Client: What surface does the nanobody cover on this Sphingomonas HxlR family transcriptional regulator?

Target: MSEAAAIDPAISADDPLEPLEGRWVLRILICLNAGAHRFADLRSAIPRVSANILTDRLRTLECAGLVERRYLPAPYASHVYALTEVATSLKTTLDGLASWRASQSKMSIPSRRPGKEQSR

Starting nanobody: QVQLVESGGGLVQAGGSLKVSCAASGRTSTFVFMAWFRQAPGKEREFVSGIFYDYETHYADSVKGRFTISRDNTKNTVSLQMDSLKPEDTAVYYCAAVKFFNDELDSESGMKYWGQGTQVTVSS

Consultant: Mainly two target loops, one bearing Arg38 and the other Pro75 and Tyr76, plus neighbouring helix and strand residues. Numbering is sequential along each chain, with no antibody scheme. All structures and binding changes here are computed, and none is confirmed by measurement.

Client: If His58Gln+Phe100Gly were adopted in the binder, would it be worth keeping?

Consultant: No, predicted binding declines sharply. In CDR2, His58 hydrogen-bonds to the target's Pro75 backbone and rests against its Tyr76; in CDR3, Phe100 touches target Ala34. The variant has no reliable placement, so the starting design remains the reference.

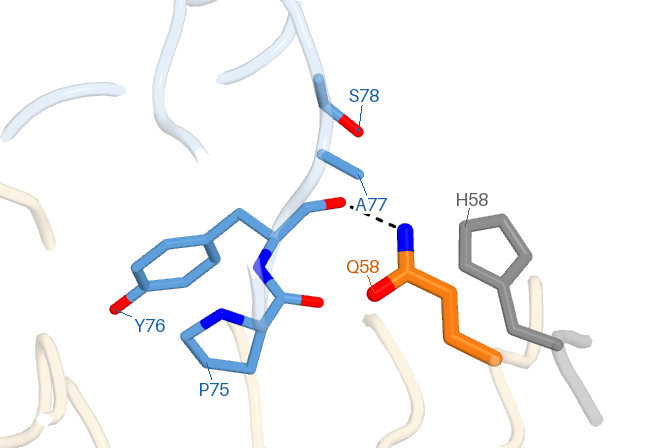
His58Gln near target Pro75 and Tyr76, with the old side chain gray, the new one orange and target residues blue. Each close-up shows one of several predicted models, with close polar atoms joined by dashes; only those that persist from model to model count as bonds in the text.

Client: Describe the change in predicted affinity from His58Gln+Phe100Gly+Gly110Thr.

Consultant: Predicted affinity rises, making this the reference. Gly110Thr, in CDR3, is the only difference from the previous design, so it accounts for the turnaround. Glycine's backbone hydrogen bond to target Tyr76 gives way to threonine lying against that residue, and the branched side chain may also steady the loop.

Gln58 touches target Pro75 and hydrogen-bonds to the Tyr76 backbone, while Gly100 only grazes the target. Binder Ser107 gains a backbone hydrogen bond to Tyr76, and binder Val32 meets target His37.

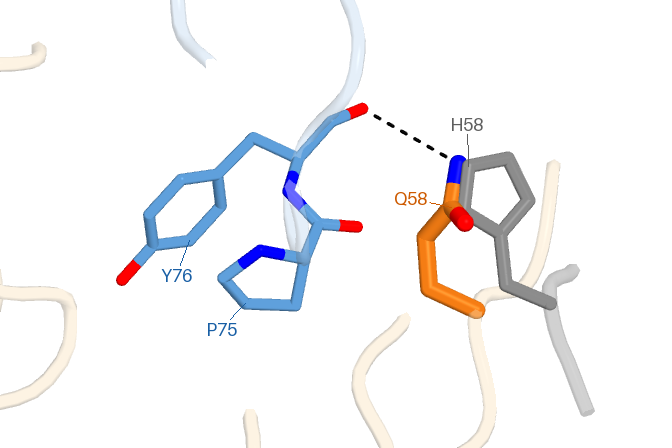
His58Gln beside target Pro75 and Tyr76.

Client: I'm thinking about Glu56Ile+Thr110Leu. Worth it?

Consultant: Probably not; binding is predicted to fall steeply, with no dependable pose. Isoleucine cannot reproduce the salt bridge from CDR2's Glu56 to target Arg38, and leucine reshapes the side chain against target Tyr76. Either could be responsible.

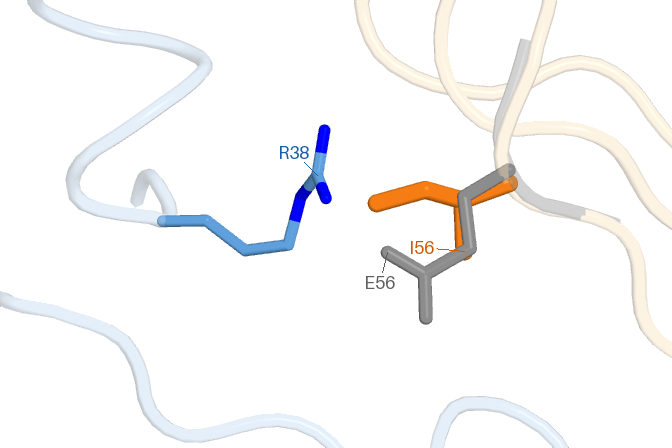
Glu56Ile near target Arg38, overlaid on the reference pose.

Client: Is the Val32Tyr+Ser107Asn+Met111Trp version a better binder than the reference?

Consultant: No, it is predicted to be poorer. In CDR1, Val32 touches target His37 and Asp41, whereas tyrosine hydrogen-bonds to Arg38 and Asp41. In CDR3, Asn107 loses serine's hold on target Pro75 and Tyr76, and position 111 moves from Tyr76 to Pro75. The pose shifts, costing Thr110 its contact and breaking binder Asp103's salt bridge to target Arg70. The new bonds apparently cannot compensate.

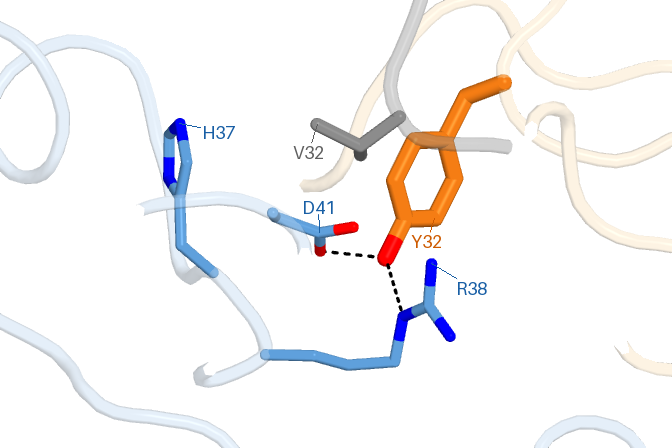
Val32Tyr with target His37, Arg38 and Asp41.

Client: Suppose Tyr53Thr+Asp54Gly+Ser107Glu were introduced. What would happen to binding?

Consultant: It would probably weaken greatly, and the model settles on no pose. In CDR2, Tyr53's ring against target Ser44 goes, as does Asp54's salt bridge to target Arg38. Glutamate also puts charge where little Ser107 fits against the target's Pro75 and Tyr76.

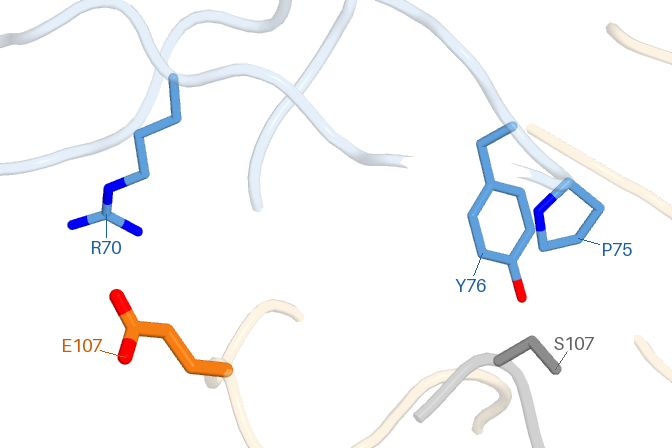
Ser107Glu near target Arg70, Pro75 and Tyr76, overlaid on the reference pose.

Client: Would Glu56Asp+Phe101Trp be worth adopting?

Consultant: No, predicted binding declines heavily. In CDR3, Trp101 keeps phenylalanine's backbone hydrogen bond to target Ala36 and its contacts with Ala36, Leu72 and Tyr76. Asp56, however, hardly reaches target Arg38, suggesting that the salt bridge needs length as well as charge. Binder Thr110 also leaves Tyr76, so tryptophan's bulk may contribute.

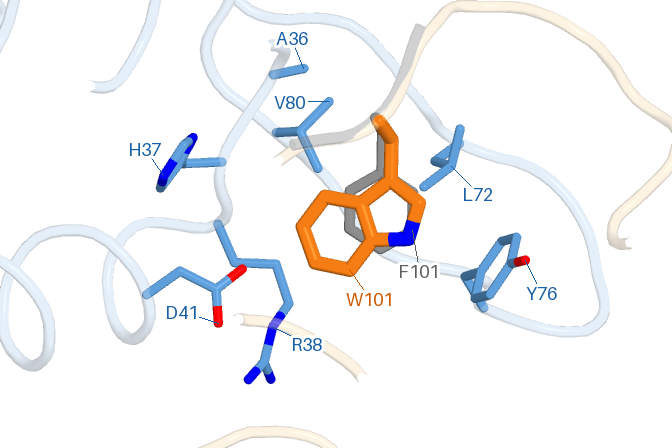
Phe101Trp among target Ala36, Leu72, Tyr76 and Val80.

Client: How does predicted affinity change with Glu56Gly+Asp103Gly?

Consultant: Predicted affinity plunges, and the placement is uncertain. Glu56 pairs with target Arg38, and CDR3's Asp103 with target Arg70. Glycines remove both charges and may loosen the loops.

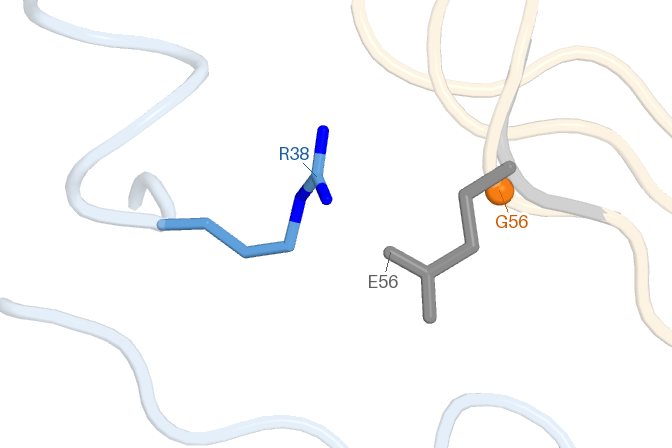
Glu56Gly near target Arg38, overlaid on the reference pose.

Client: What about Phe101Trp+Ser107Leu?

Consultant: Probably not worth it; a large loss of binding is predicted. Trp101 retains the old contacts and adds a hydrogen bond to target Asp41, but Leu107 merely brushes Tyr76, losing serine's backbone bond. Binder Phe33 and framework Phe47 come away from target Tyr76 and Pro75, respectively, and Thr110 trades its packing for a hydrogen bond. The extra bulk may disturb the fit around that loop.

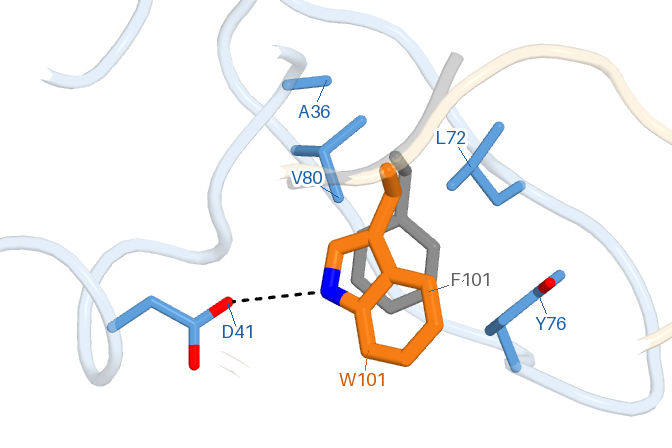
Phe101Trp with target Ala36, Asp41, Leu72 and Tyr76.

Client: Does Asp103Pro+Thr110Ile make a better binder than the reference?

Consultant: Yes, it is predicted to be the better binder and becomes the reference. Pro103 gives up the salt bridge but nestles against target Ala36, Arg70 and Leu72, while binder Glu104 takes over the pairing with Arg70. Ile110 stays against target Tyr76, keeping threonine's branched shape with more nonpolar surface. Proline may also stiffen CDR3, though neither mutation can be credited alone.

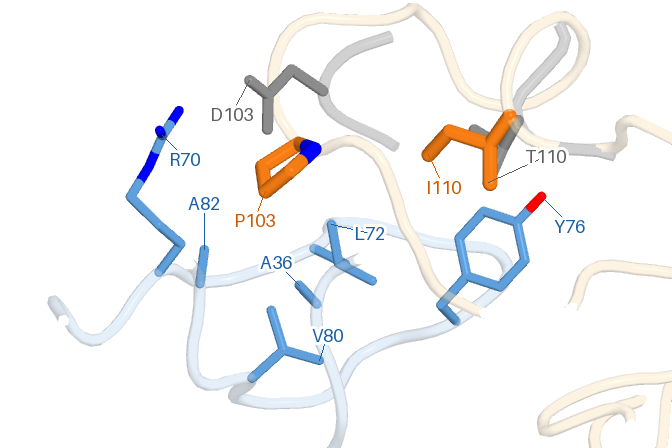
Asp103Pro+Thr110Ile with target Ala36, Arg70, Leu72 and Tyr76.

Client: Suppose Tyr53Gln+Asp54Met were introduced. What then?

Consultant: Binding would probably weaken considerably. Gln53 replaces ring contact with a hydrogen bond to target Ser44. Met54 abandons the Arg38 salt bridge and only skims target Ala40 and Ser44, while binder Met111 loses touch with target Tyr76. A neutral hydrogen bond seems a poor exchange for these.

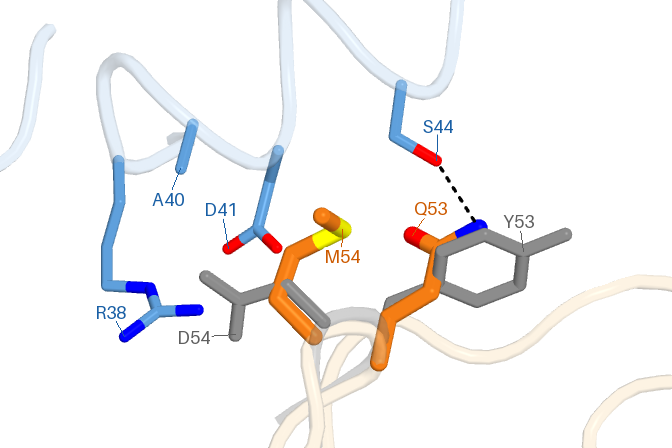
Tyr53Gln+Asp54Met with target Arg38, Ala40 and Ser44.

Client: If Phe52Pro+Phe101Leu were adopted, would it be worth keeping?

Consultant: No, predicted binding declines drastically, without a trustworthy pose. CDR2's Phe52 spans target Arg38 and Tyr76, and Phe101 lies against target Ala36, Leu72 and Tyr76. Both aromatic faces disappear, and proline could distort CDR2.

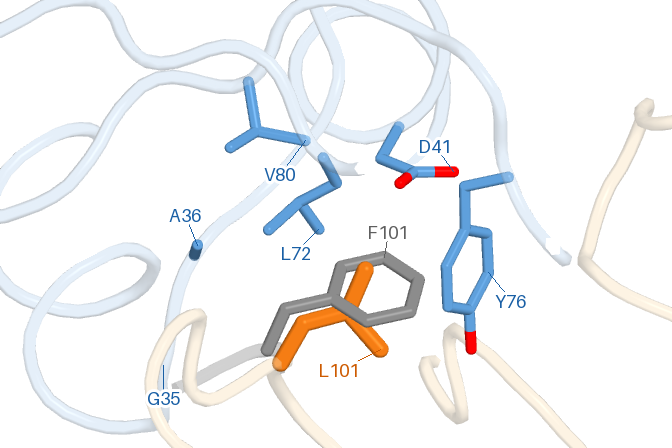
Phe101Leu among target Ala36, Leu72 and Tyr76.

Client: Describe the predicted effect of Phe52Pro+Lys99Tyr on affinity.

Consultant: Predicted affinity falls a long way, and the pose is unresolved. CDR3's Lys99 has only glancing contact with target Ala34 and His37, so losing Phe52's ring is the likelier cause, though tyrosine could add crowding.

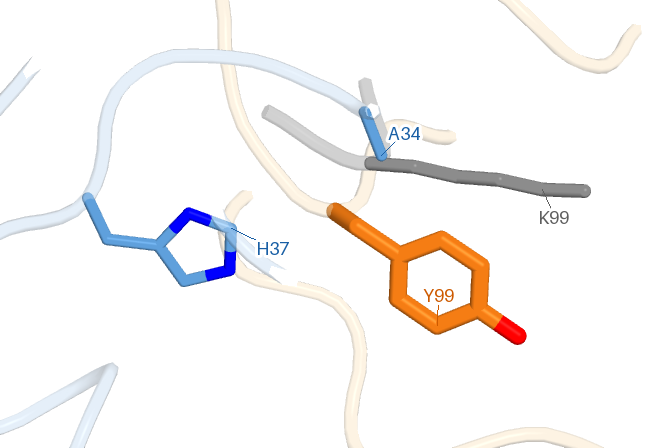
Lys99Tyr beside target Ala34 and His37.

Client: I'm considering Phe52Ser+Asp54Pro+Phe101Trp. Worth it?

Consultant: Probably not; binding is predicted to drop severely, with no clear placement. Target Arg38 loses both Phe52's ring and Asp54's charge, while position 101 grows. Serine in place of proline at 52 brings no rescue in this combination.

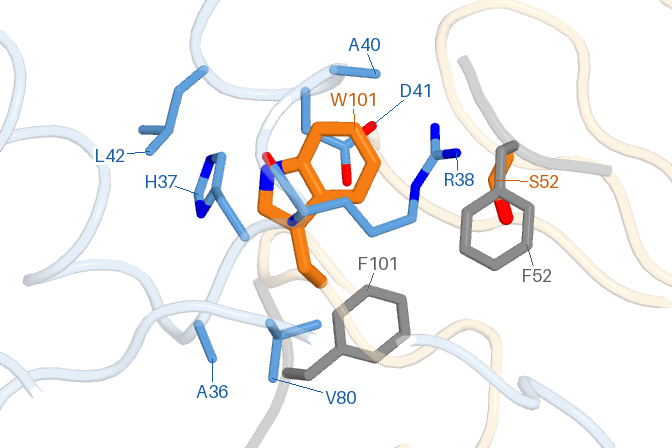
Phe52Ser+Phe101Trp near target Ala36, Arg38 and Asp41, overlaid on the reference pose.

Client: Is the Tyr53Arg+Phe101His+Ile110Trp version better than the reference?

Consultant: No, it is predicted to be far poorer and cannot be placed reliably. Arginine replaces the ring at target Ser44, histidine brings polarity beside target Leu72, and tryptophan may overfill Ile110's space against target Tyr76. Their effects cannot be separated.

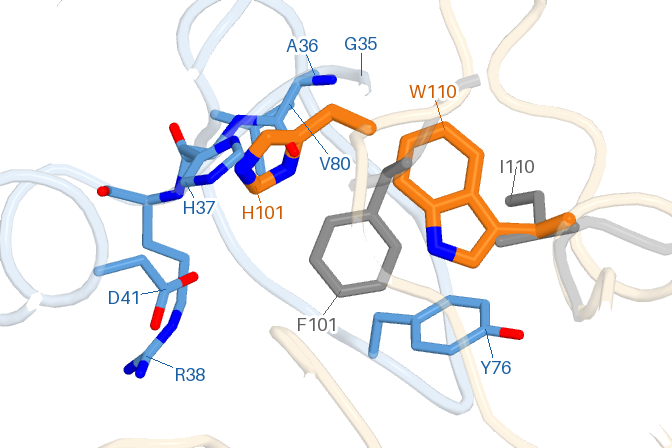
Phe101His+Ile110Trp near target Ala36, Arg38 and Tyr76, overlaid on the reference pose.

Client: What would happen with Val32Gln+Asp54Ser?

Consultant: Binding would probably weaken a great deal. Gln32 hydrogen-bonds to target His37 but loses valine's contact with Asp41. Ser54 exchanges the salt bridge for hydrogen bonds to target Arg38 and Asp41, and touches Ala40. The new contacts don't explain the loss, although neutral bonds may be no substitute for charge pairing.

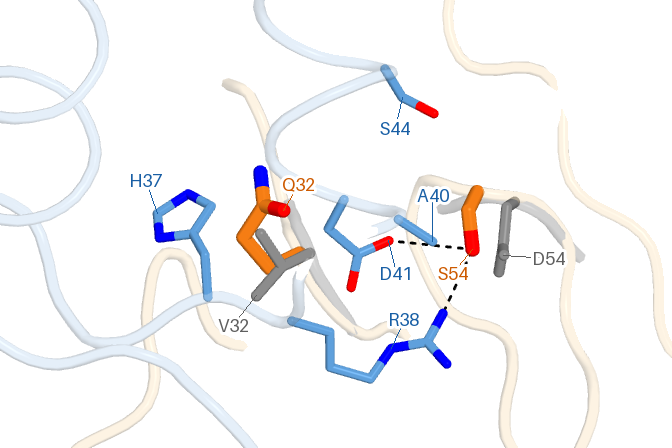
Val32Gln+Asp54Ser with target His37, Arg38, Ala40 and Asp41.

Client: Would Phe33Pro+Ile110Gly be worth adopting?

Consultant: No, predicted binding declines steeply, leaving the pose in doubt. CDR1's Phe33 and CDR3's Ile110 both press against target Tyr76. Replacing them probably strips away nonpolar cover and alters both backbones.

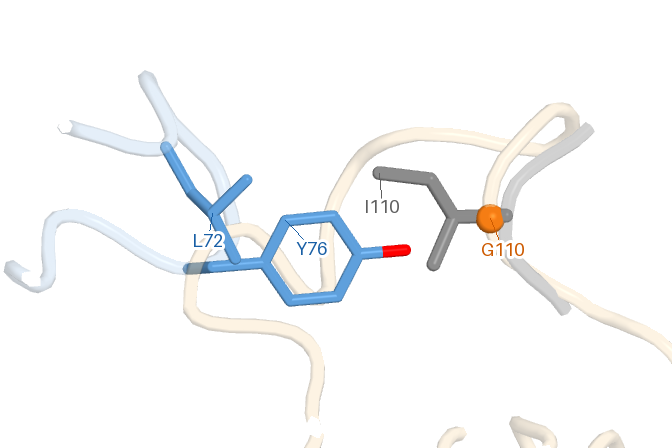
Ile110Gly near target Leu72 and Tyr76, overlaid on the reference pose.

Client: How does Phe52Gln+Gly100Ile change predicted affinity?

Consultant: Predicted affinity falls sharply, and no convincing pose emerges. Glutamine lacks Phe52's broad face for target Arg38 and Tyr76. Isoleucine adds bulk where Gly100 skirts target Ala34 through His37, though the starting design accommodates phenylalanine there.

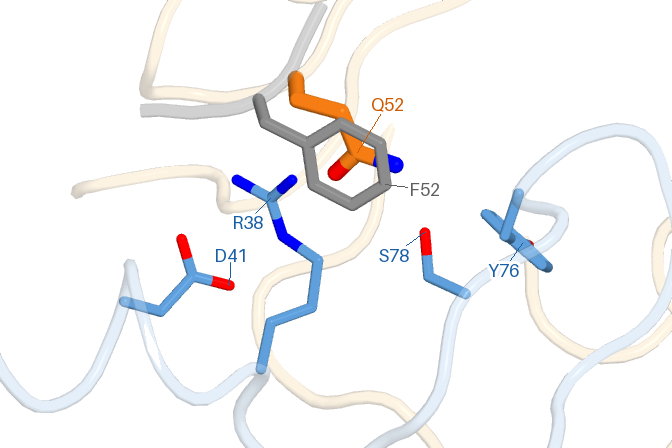
Phe52Gln with target Arg38, Asp41 and Tyr76.

Client: And Asp54Trp+Lys99Tyr+Pro103Val, worth it?

Consultant: Probably not; a major fall in binding is predicted, with no settled placement. Tryptophan removes a charged partner of target Arg38, tyrosine adds a ring near target His37, and valine lacks proline's rigidity beside target Leu72. Any could contribute.

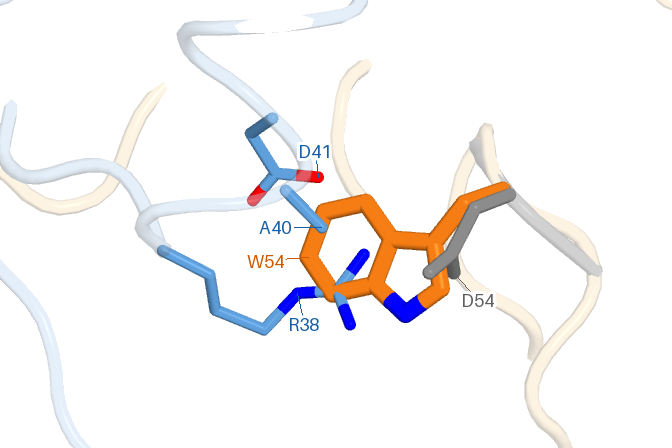
Asp54Trp near target Arg38, Ala40 and Asp41, overlaid on the reference pose.

Client: Which design is best overall?

Consultant: The one carrying His58Gln+Phe100Gly+Asp103Pro+Gly110Ile. It is predicted to bind far better than the start, and its interface is modelled with confidence.

Its sequence: QVQLVESGGGLVQAGGSLKVSCAASGRTSTFVFMAWFRQAPGKEREFVSGIFYDYETQYADSVKGRFTISRDNTKNTVSLQMDSLKPEDTAVYYCAAVKGFNPELDSESIMKYWGQGTQVTVSS

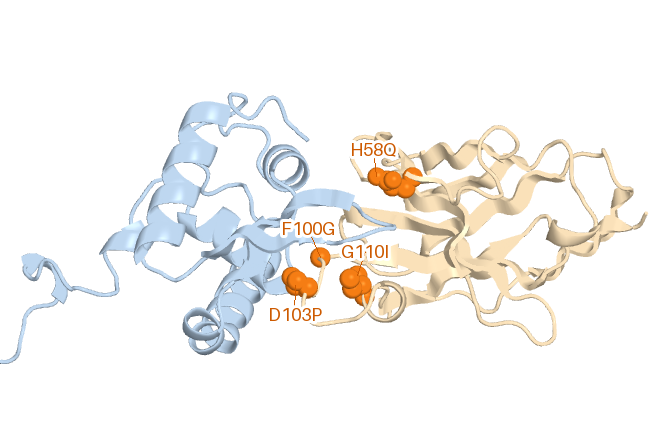
The whole final complex, with the target pale blue, the binder pale orange and side chains that differ from the start as orange spheres.

Client: So what does this target want from a binder?

Consultant: The predictions favor enclosing the target's Pro75 and Tyr76 with aromatic and nonpolar side chains: binder Phe33, Phe47, Phe52, Phe101, Ile110 and Met111. Binder Gln58 and a small Ser107 add hydrogen bonds involving backbone atoms. At 110, threonine or isoleucine, both branched near the backbone, appear in the improved designs.

For target Arg38, they favor Asp54 and the longer Glu56, with Phe52 alongside. For target Arg70, they favor a nearby acid, here Glu104, with Pro103 against the target's Ala36 and Leu72. Binder Val32 and Tyr53 cover the edge at target His37, Asp41 and Ser44.

They disfavor neutralizing 54 or 56, shortening 56, replacing Phe52 or Phe101, and enlarging 107, even when new hydrogen bonds appear. Those mutations always come with others, so these are patterns across designs, with individual costs unresolved.